Substitutions in a minibinder against Hyperthermus butylicus QueE

A histidine on a target helix lay between the two binder helices that formed the interface, with arginines and small hydrophobic patches spread across the surrounding site. The target was 7-carboxy-7-deazaguanine synthase (QueE) from Hyperthermus butylicus, and the 108-residue minibinder faced it with helices 1 and 4. All structures and binding effects described here, however plausible, were computed rather than measured.

Target sequence: MSRSARRKTSALNTVLRVVEVFASIQGEGPFTGTYSVFVRLAGCNLRCPFCDTRYAWSLEAGKPLGVEELVEEIARYEPSLVVITGGEPLLQRHPLNSLVEGLESLGLRVQLETNGILPAPARDEQLWRVYHVVSPKDVPVRVPGAKLHPSWVDYARATGRAWFKFLVANEQHVREVAEYVAKLGIPRSRVYIMPLTPEKLDMKELLELHSRIASLAVKWRLNFSPRLHLLVQLP

Starting binder: GSLEELFEEFYEITYEMLEHIYKAMEAAKRGDEETAKKHIEEALKLSEKLLEIARKAGSPELEKLARHLHETIKEMKEAFEKGDFERAIELMWEIIETVFEIIDIIES

A model of the two together, with the target as the first chain:
């Protein structure tokens, strides 16, 4: 192999701090039901009390993996979708753009999950072209420090590649979401409401909560997101 | 001017600084030296503001981290001037790790 080939590899050879890579079904949002590979990046800028991935909060929870090695690992799963999640993936933004470049070169479809505190992708970033599910944590759940960056609304309008997903427990929460998205100018077609699930629900309670929130989604003319992986007991 | 307001301002400036670091890295990757320099200079200015806020908050831990950010960004500027992109990646990770230390302190 030539020195030129080694140099090109070195220029793309950065690392990500990765907690886990696994195959499952995307259980939430617009791509619900898709056979997916999940890449969970370490480190989060929030400490949500309802977080079910607290093990990803610390950057130290992640192992350094080279971007090229990670692309090869993901490709072996033959995914229909690559879901980049975490923690908060945008805290590793530069190496994340390198991962997206590698995945796109293989024709893989990518979706990012973000709490929206850091700004939306710029036009010159690889992240500009991927799908984003933005989960603001300021309304209705009021996590401290969780302020949606306004660039996400502009990005969604310009590209059509972002959706907004809100955790709700009841109709008062849905009303708050409706007011919030109206104030920000987010169209209902881009808005998902999803059940805020307490940690210790049995299957009957989980189904009942899903039924209640789905009924509210219909009533308020919003999209409904299940937590399908919980219903079918997948990771 | 409560401590909560100072910490919120510290967060906002930290994230703005980090955004400029990432924009500098992306510009340097594509060979746009002028844009990379512009963003690294903005990141330097923001790191100086972090020092001021850390002192107002009376937090020696945040002041130490803000000083480390400032020094690391200066080294990154030098790396860009030398065209040493591999060094810039190392320094970017040092900045990212420092940002997570800041988050841990404020959220604890």
């Amino acid at each position: 192999m030539s020195r030129s080939a080694r140099r090109k590899t070195s220029a793309l050879n950065t690392v990500l701090r990765v907690v886990e890579v696994f195959a499952s079904i995307q259980g939430e949002g617009p791509f619900t039901g898709t056979y997916s590979v999940f890449v969970r990046l370490a480190g989060c800028n929030l400490r949500c009390p309802f977080c079910d991935t607290r093990y990803a909060w610390s950057l130290e929870a992640g192992k350094p993996l080279g971007v090229e090695e990670l692309v090869e690992e993901i490709a072996r799963y033959e995914p229909s979708l690559v879901v980049i999640t975490g923690g908060e993936p945008l805290l590793q933004r530069h190496p994340l753009n390198s991962l997206v470049e590698g995945l796109e070169s293989l024709g893989l479809r990518v979706q990012l999950e973000t709490n929206g505190i850091l700004p939306a992708p710029a036009r010159d970033e690889q992240l500009w072209r991927v799908y984003h599910v933005v989960s603001p944590k300021d309304v209705p759940v009021r996590v401290p420090g969780a302020k949606l960056h306004p660039s996400w609304v502009d990005y969604a309008r310009a590209t059509g590649r972002a959706w907004f997903k809100f955790l709700v427990a009841n109709e008062q929460h849905v009303r708050e979401v409706a007011e919030y998205v109206a104030k920000l100018g987010i169209p209902r077609s881009r808005v998902y409401i999803m059940p805020l699930t307490p940690e210790k629900l049995d299957m009957k309670e989980l189904l009942e909560l899903h039924s209640r929130i789905a009924s509210l989604a219909v009533k308020w003319r919003l999209n409904f997101s299940p937590r399908l992986h919980l219903l079918v007991q997948l990771p | 001017g409560s401590l909560e307001e100072l910490f919120e301002e510290f967060y906002e400036i930290t994230y703005e600084m980090l955004e400029h670091i990432y924009k500098a890295m992306e510009a340097a990757k594509r060979g746009d030296e002028e844009t990379a320099k512009k963003h690294i200079e903005e990141a330097l200015k923001l790191s100086e503001k972090l020092l001021e806020i850390a002192r107002k908050a009376g937090s020696p831990e945040l002041e130490k981290l803000a000083r480390h950010l400032h020094e690391t960004i200066k080294e990154m500027k030098e790396a860009f001037e030398k065209g040493d992109f591999e060094r810039a990646i190392e320094l970017m990770w040092e900045i990212i790790e420092t940002v997570f230390e800041i988050i841990d302190i404020i959220e604890s």

Each variant was built on the baseline, meaning the best design so far, and compared with it.

1. Predicted effect on affinity, Y11L/D104E: strongly beneficial. Binder position 11, on helix 1, made no steady target contact as either tyrosine or leucine. On helix 4, the longer E104 kept the salt bridge to target R47, while binder E107 stopped packing against that arginine. These contacts did not explain the gain, and neither substitution could be credited alone. Both entered the baseline.

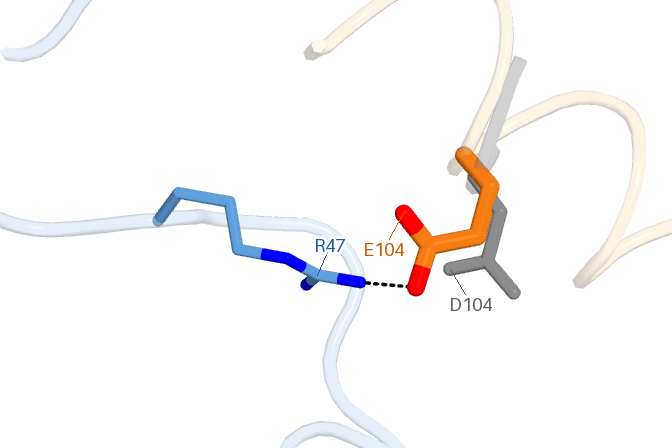
D104E beside target R47, with the old side chain in gray, the new one in orange and the target in blue. Dashes in these pictures mark polar contacts in a single prediction; the text follows the consensus of the predictions, so the two can differ.

2. Relative to the baseline, I89Y/E104D made the modelled interaction neither stronger nor weaker. On helix 4, I89 had rested against target N13, whereas tyrosine reached target T14 and H94 and hydrogen-bonded to the V15 backbone. Binder D104 still paired with target R47. The new contacts brought no net benefit alongside the shorter acid, and the baseline stood.

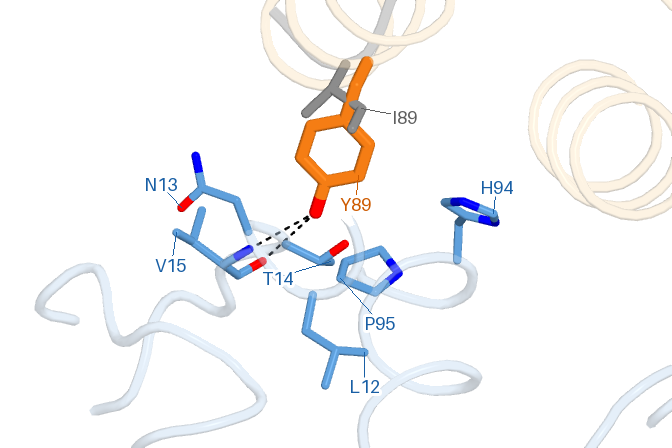
I89Y among target N13, T14, V15 and H94.

3. For I96L/E104D, binding was expected to fall. I96, on helix 4, had only grazed target L91; leucine packed against it, as did binder Y22, and D104 kept the bridge to target R47. The added packing left the loss unexplained, and neither substitution was kept.

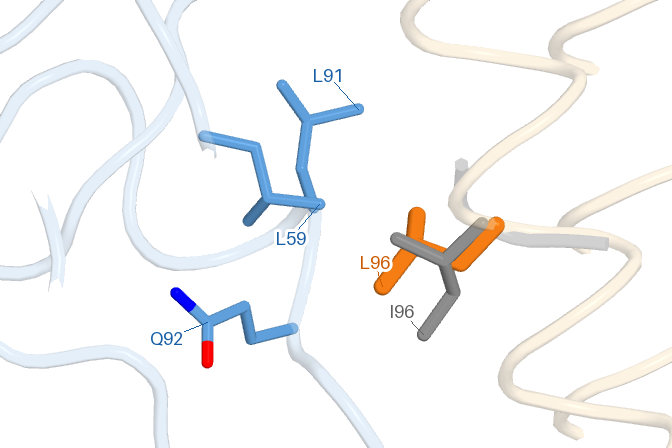
I96L near target L59, L91 and Q92.

4. Computed effect on affinity, L11F/E104D: detrimental. Phenylalanine, like leucine, found no steady target partner, and the bridge to target R47 persisted. With variant 1, this hinted that leucine suited binder position 11 better than an aromatic ring, but position 104 had changed both times. The baseline was retained.

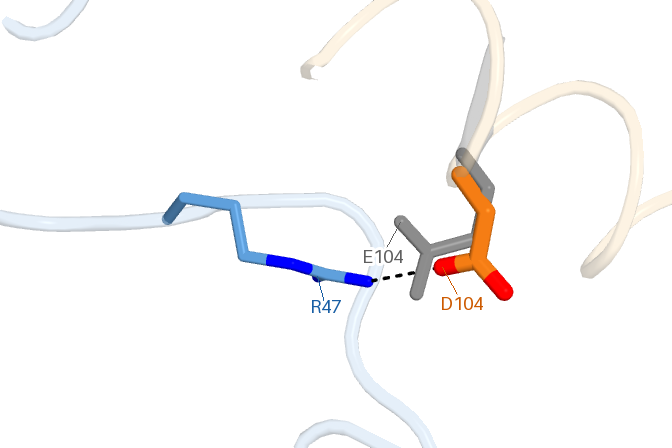
E104D beside target R47.

5. Against the baseline, W93F/E104D made the predicted interaction much weaker. W93, on helix 4, had lain against target R17 and Q92. The variant could not be placed reliably, so its contacts were unknown. Since other D104 variants had docked, the likelier cause was loss of the broad indole, which a smaller ring may not have replaced. The variant was dropped.

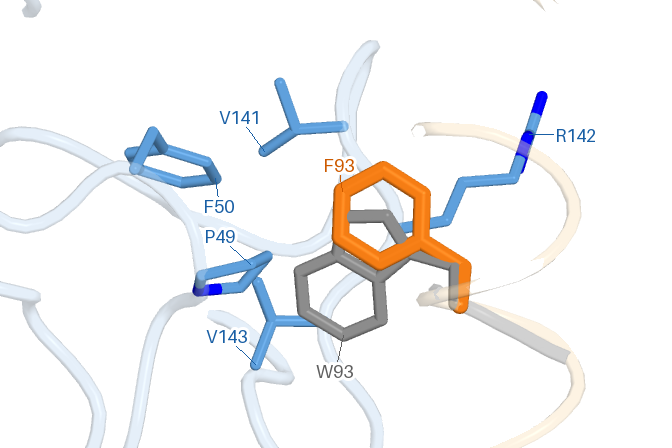
W93F with the old binder laid onto the new pose, near target P49, F50 and R142.

6. For E19Q/E97W, the model expected binding to fall sharply. On helix 1, E19 had formed a salt bridge with target R93 and packed against P119; on helix 4, E97 had brushed target R17 and L59. No dependable binding geometry emerged. Removing two acids near arginines, or adding a bulky ring, might have been responsible. Both glutamates stayed.

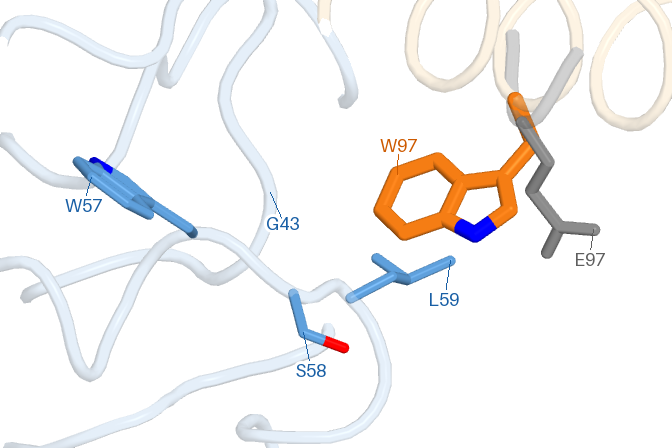
E97W with the old binder laid onto the new pose, near target G43, W57, S58 and L59.

7. Expected effect on affinity, E104D/E107W: beneficial. At the end of helix 4, E107 had scarcely reached target N45, R47 and P144. Tryptophan hydrogen-bonded to the target N45 backbone and lay against R47, P144 and G145, while binder D104 kept its salt bridge. An indole, offering a flat face and an NH donor, plausibly suited these loops, although it was not tested alone. Both substitutions were carried forward.

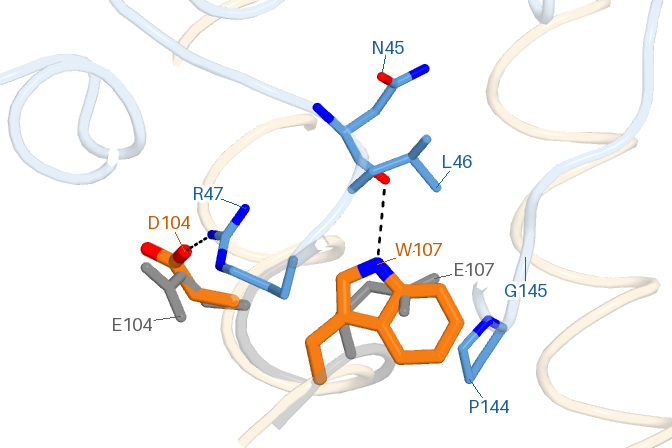
E104D/E107W beside target N45, R47, P144 and G145.

8. Compared with the new baseline, E26D/K29E/W107E made the computed interaction far weaker. On helix 1, E26 had hydrogen-bonded to target H94, and K29 had paired with target E101. The variant shortened the first, reversed the charge of the second and removed the indole from helix 4, and its placement became uncertain. Charge repulsion or lost packing could each have contributed. None was adopted.

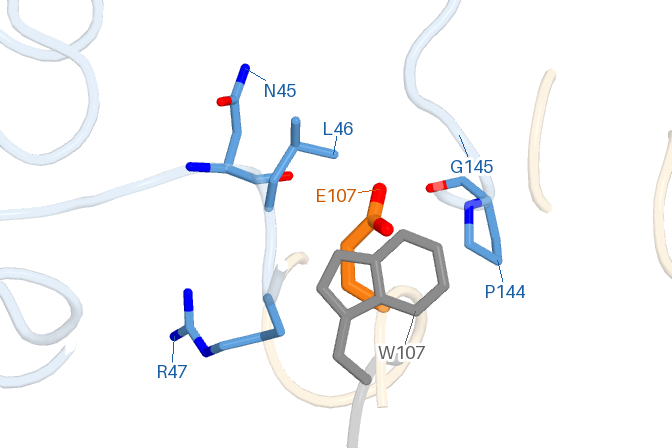
W107E with target N45, R47, P144 and G145.

9. For E97Y/W107E, binding was predicted to fall steeply. Binder E97 had lightly touched target R17 and L59, and W107 had covered the loops around target R47 and P144. As in variant 6, an aromatic residue at 97 came without a trustworthy pose, though both times a second substitution could have been the cause. The baseline was unchanged.

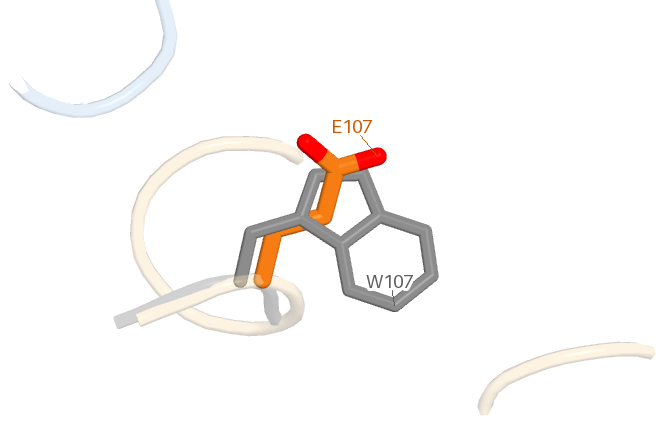
W107E with the old binder laid onto the new pose and no target residue close enough to draw.

10. Modelled effect on affinity, K23R/E26L: slightly beneficial. On helix 1, K23 had lacked a steady partner, whereas arginine formed a salt bridge with target D124. Binder position 26 traded its hydrogen bond to target H94 for leucine packing against D124. Bringing a guanidinium to this aspartate while removing a nearby acid may have improved the charge match. The pair joined the baseline.

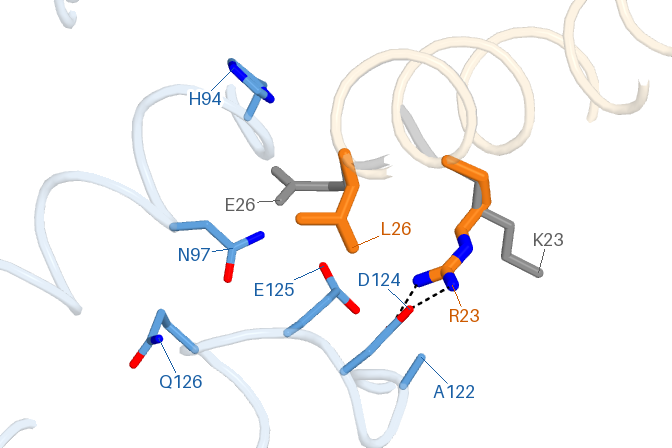
K23R/E26L near target H94, N97 and D124.

11. Relative to that baseline, E19Y/E101R left the predicted interaction about as strong. Tyrosine replaced the salt bridge to target R93 with packing and still met P119, so a ring may have stood in for the charge. Binder position 101, on helix 4, had no steady contact before or after. Elsewhere, binder R30 gained packing and a hydrogen bond to the backbone at target D124, and binder E86 met target K8. The variant was not kept.

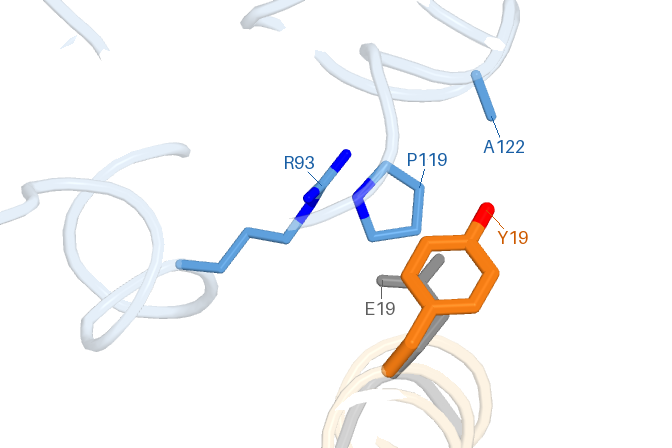
E19Y beside target R93, P119 and A122.

12. For F100L/E101R, the model expected binding to hold. F100, on helix 4, had covered target G43, C44, L59 and L91; the smaller leucine reached only G43 and L59, and binder R101 remained unengaged. The binder also lost the E19 salt bridge, the I89 packing and the W107 hydrogen bond. New contacts, from the binder A28 backbone to target R7 and from binder K29 to target A11 and E101, may have compensated. The baseline stood.

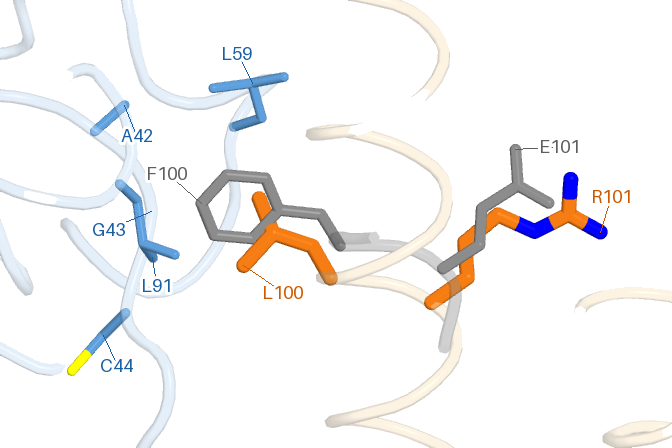
F100L/E101R with target G43, C44, L59 and L91.

13. Predicted effect on affinity, R23K/W107E: strongly detrimental. Lysine lost the bridge to target D124, and glutamate kept only the R47 packing out of tryptophan's target contacts. The binder shifted: W93 gained target P95, but E19 lost its bridge to target R93 and F100 left target C44. Loosening both helices together may have let it slip. Neither reversion was kept.

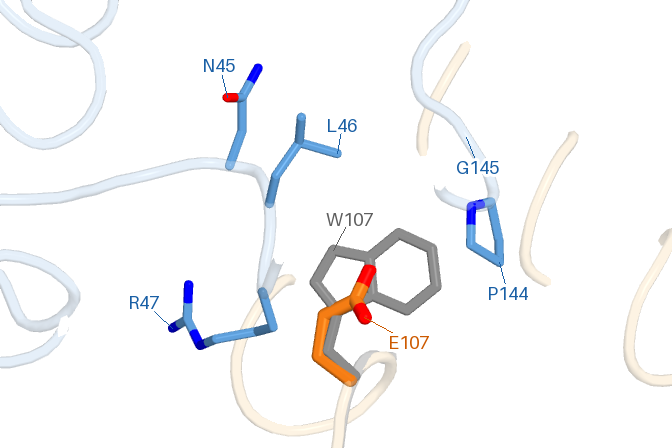
W107E near target N45, L46, R47 and P144.

14. Against the baseline, R23K/L26E/W107N made the modelled interaction slightly weaker. Binder positions 23 and 26 let go of target D124, E26 regained its hydrogen bond to target H94, and N107 touched only target R47. Binder K29 paired with target E101, and binder M92 met target P95. The much milder loss than in variant 13 suggested that a neutral residue at 107 was better tolerated than an acid, though the restored E26 could also have helped. The baseline was retained.

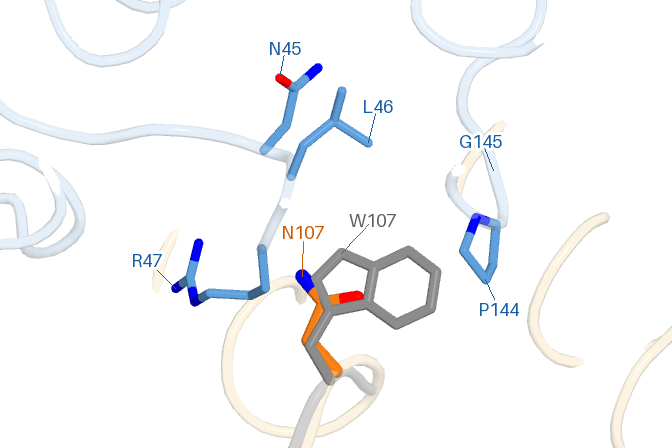
W107N near target N45, R47, P144 and G145.

The best design was variant 10, which carried Y11L/K23R/E26L/E107W, with position 104 back at its original aspartate. It was predicted to bind far better than the start, with a confidently modelled interface.

Final binder: GSLEELFEEFLEITYEMLEHIYRAMLAAKRGDEETAKKHIEEALKLSEKLLEIARKAGSPELEKLARHLHETIKEMKEAFEKGDFERAIELMWEIIETVFEIIDIIWS

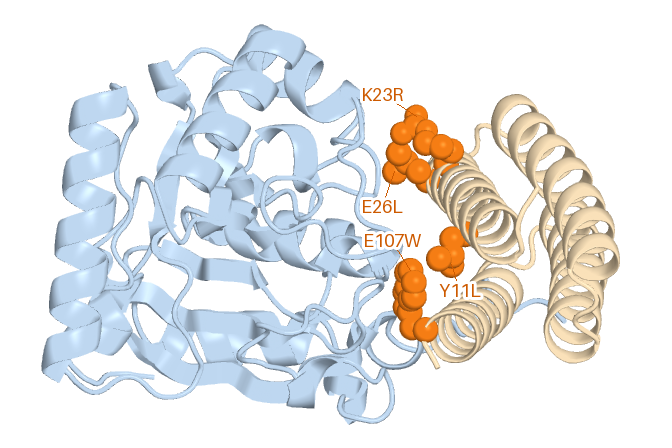
The final complex, with the target pale blue, the binder pale orange and side chains that differ from the start as orange spheres.

On binder helix 4, the predictions favored tryptophan at 93 against target V15, R17 and Q92, an acid at 104 for target R47, and tryptophan at 107 across the target's N45 and P144 loops. A hydrophobic residue at 100 covered target G43 and L59, with leucine apparently tolerated in place of phenylalanine.

On helix 1, they favored leucine at 11, for unclear reasons, and modestly preferred R23 with L26, which joined R30 around target D124. Position 19 met target R93 as either glutamate or tyrosine. Binder Y15 lay against target N45, I117 and L118, while binder Y22, M25 and helix 4's M92 surrounded target H94, though none of these four was varied.

The predictions argued against a smaller ring at binder position 93, aromatics in place of E97 near target R17, a return to glutamate at 107, and E26D/K29E, although each was tested only alongside other substitutions.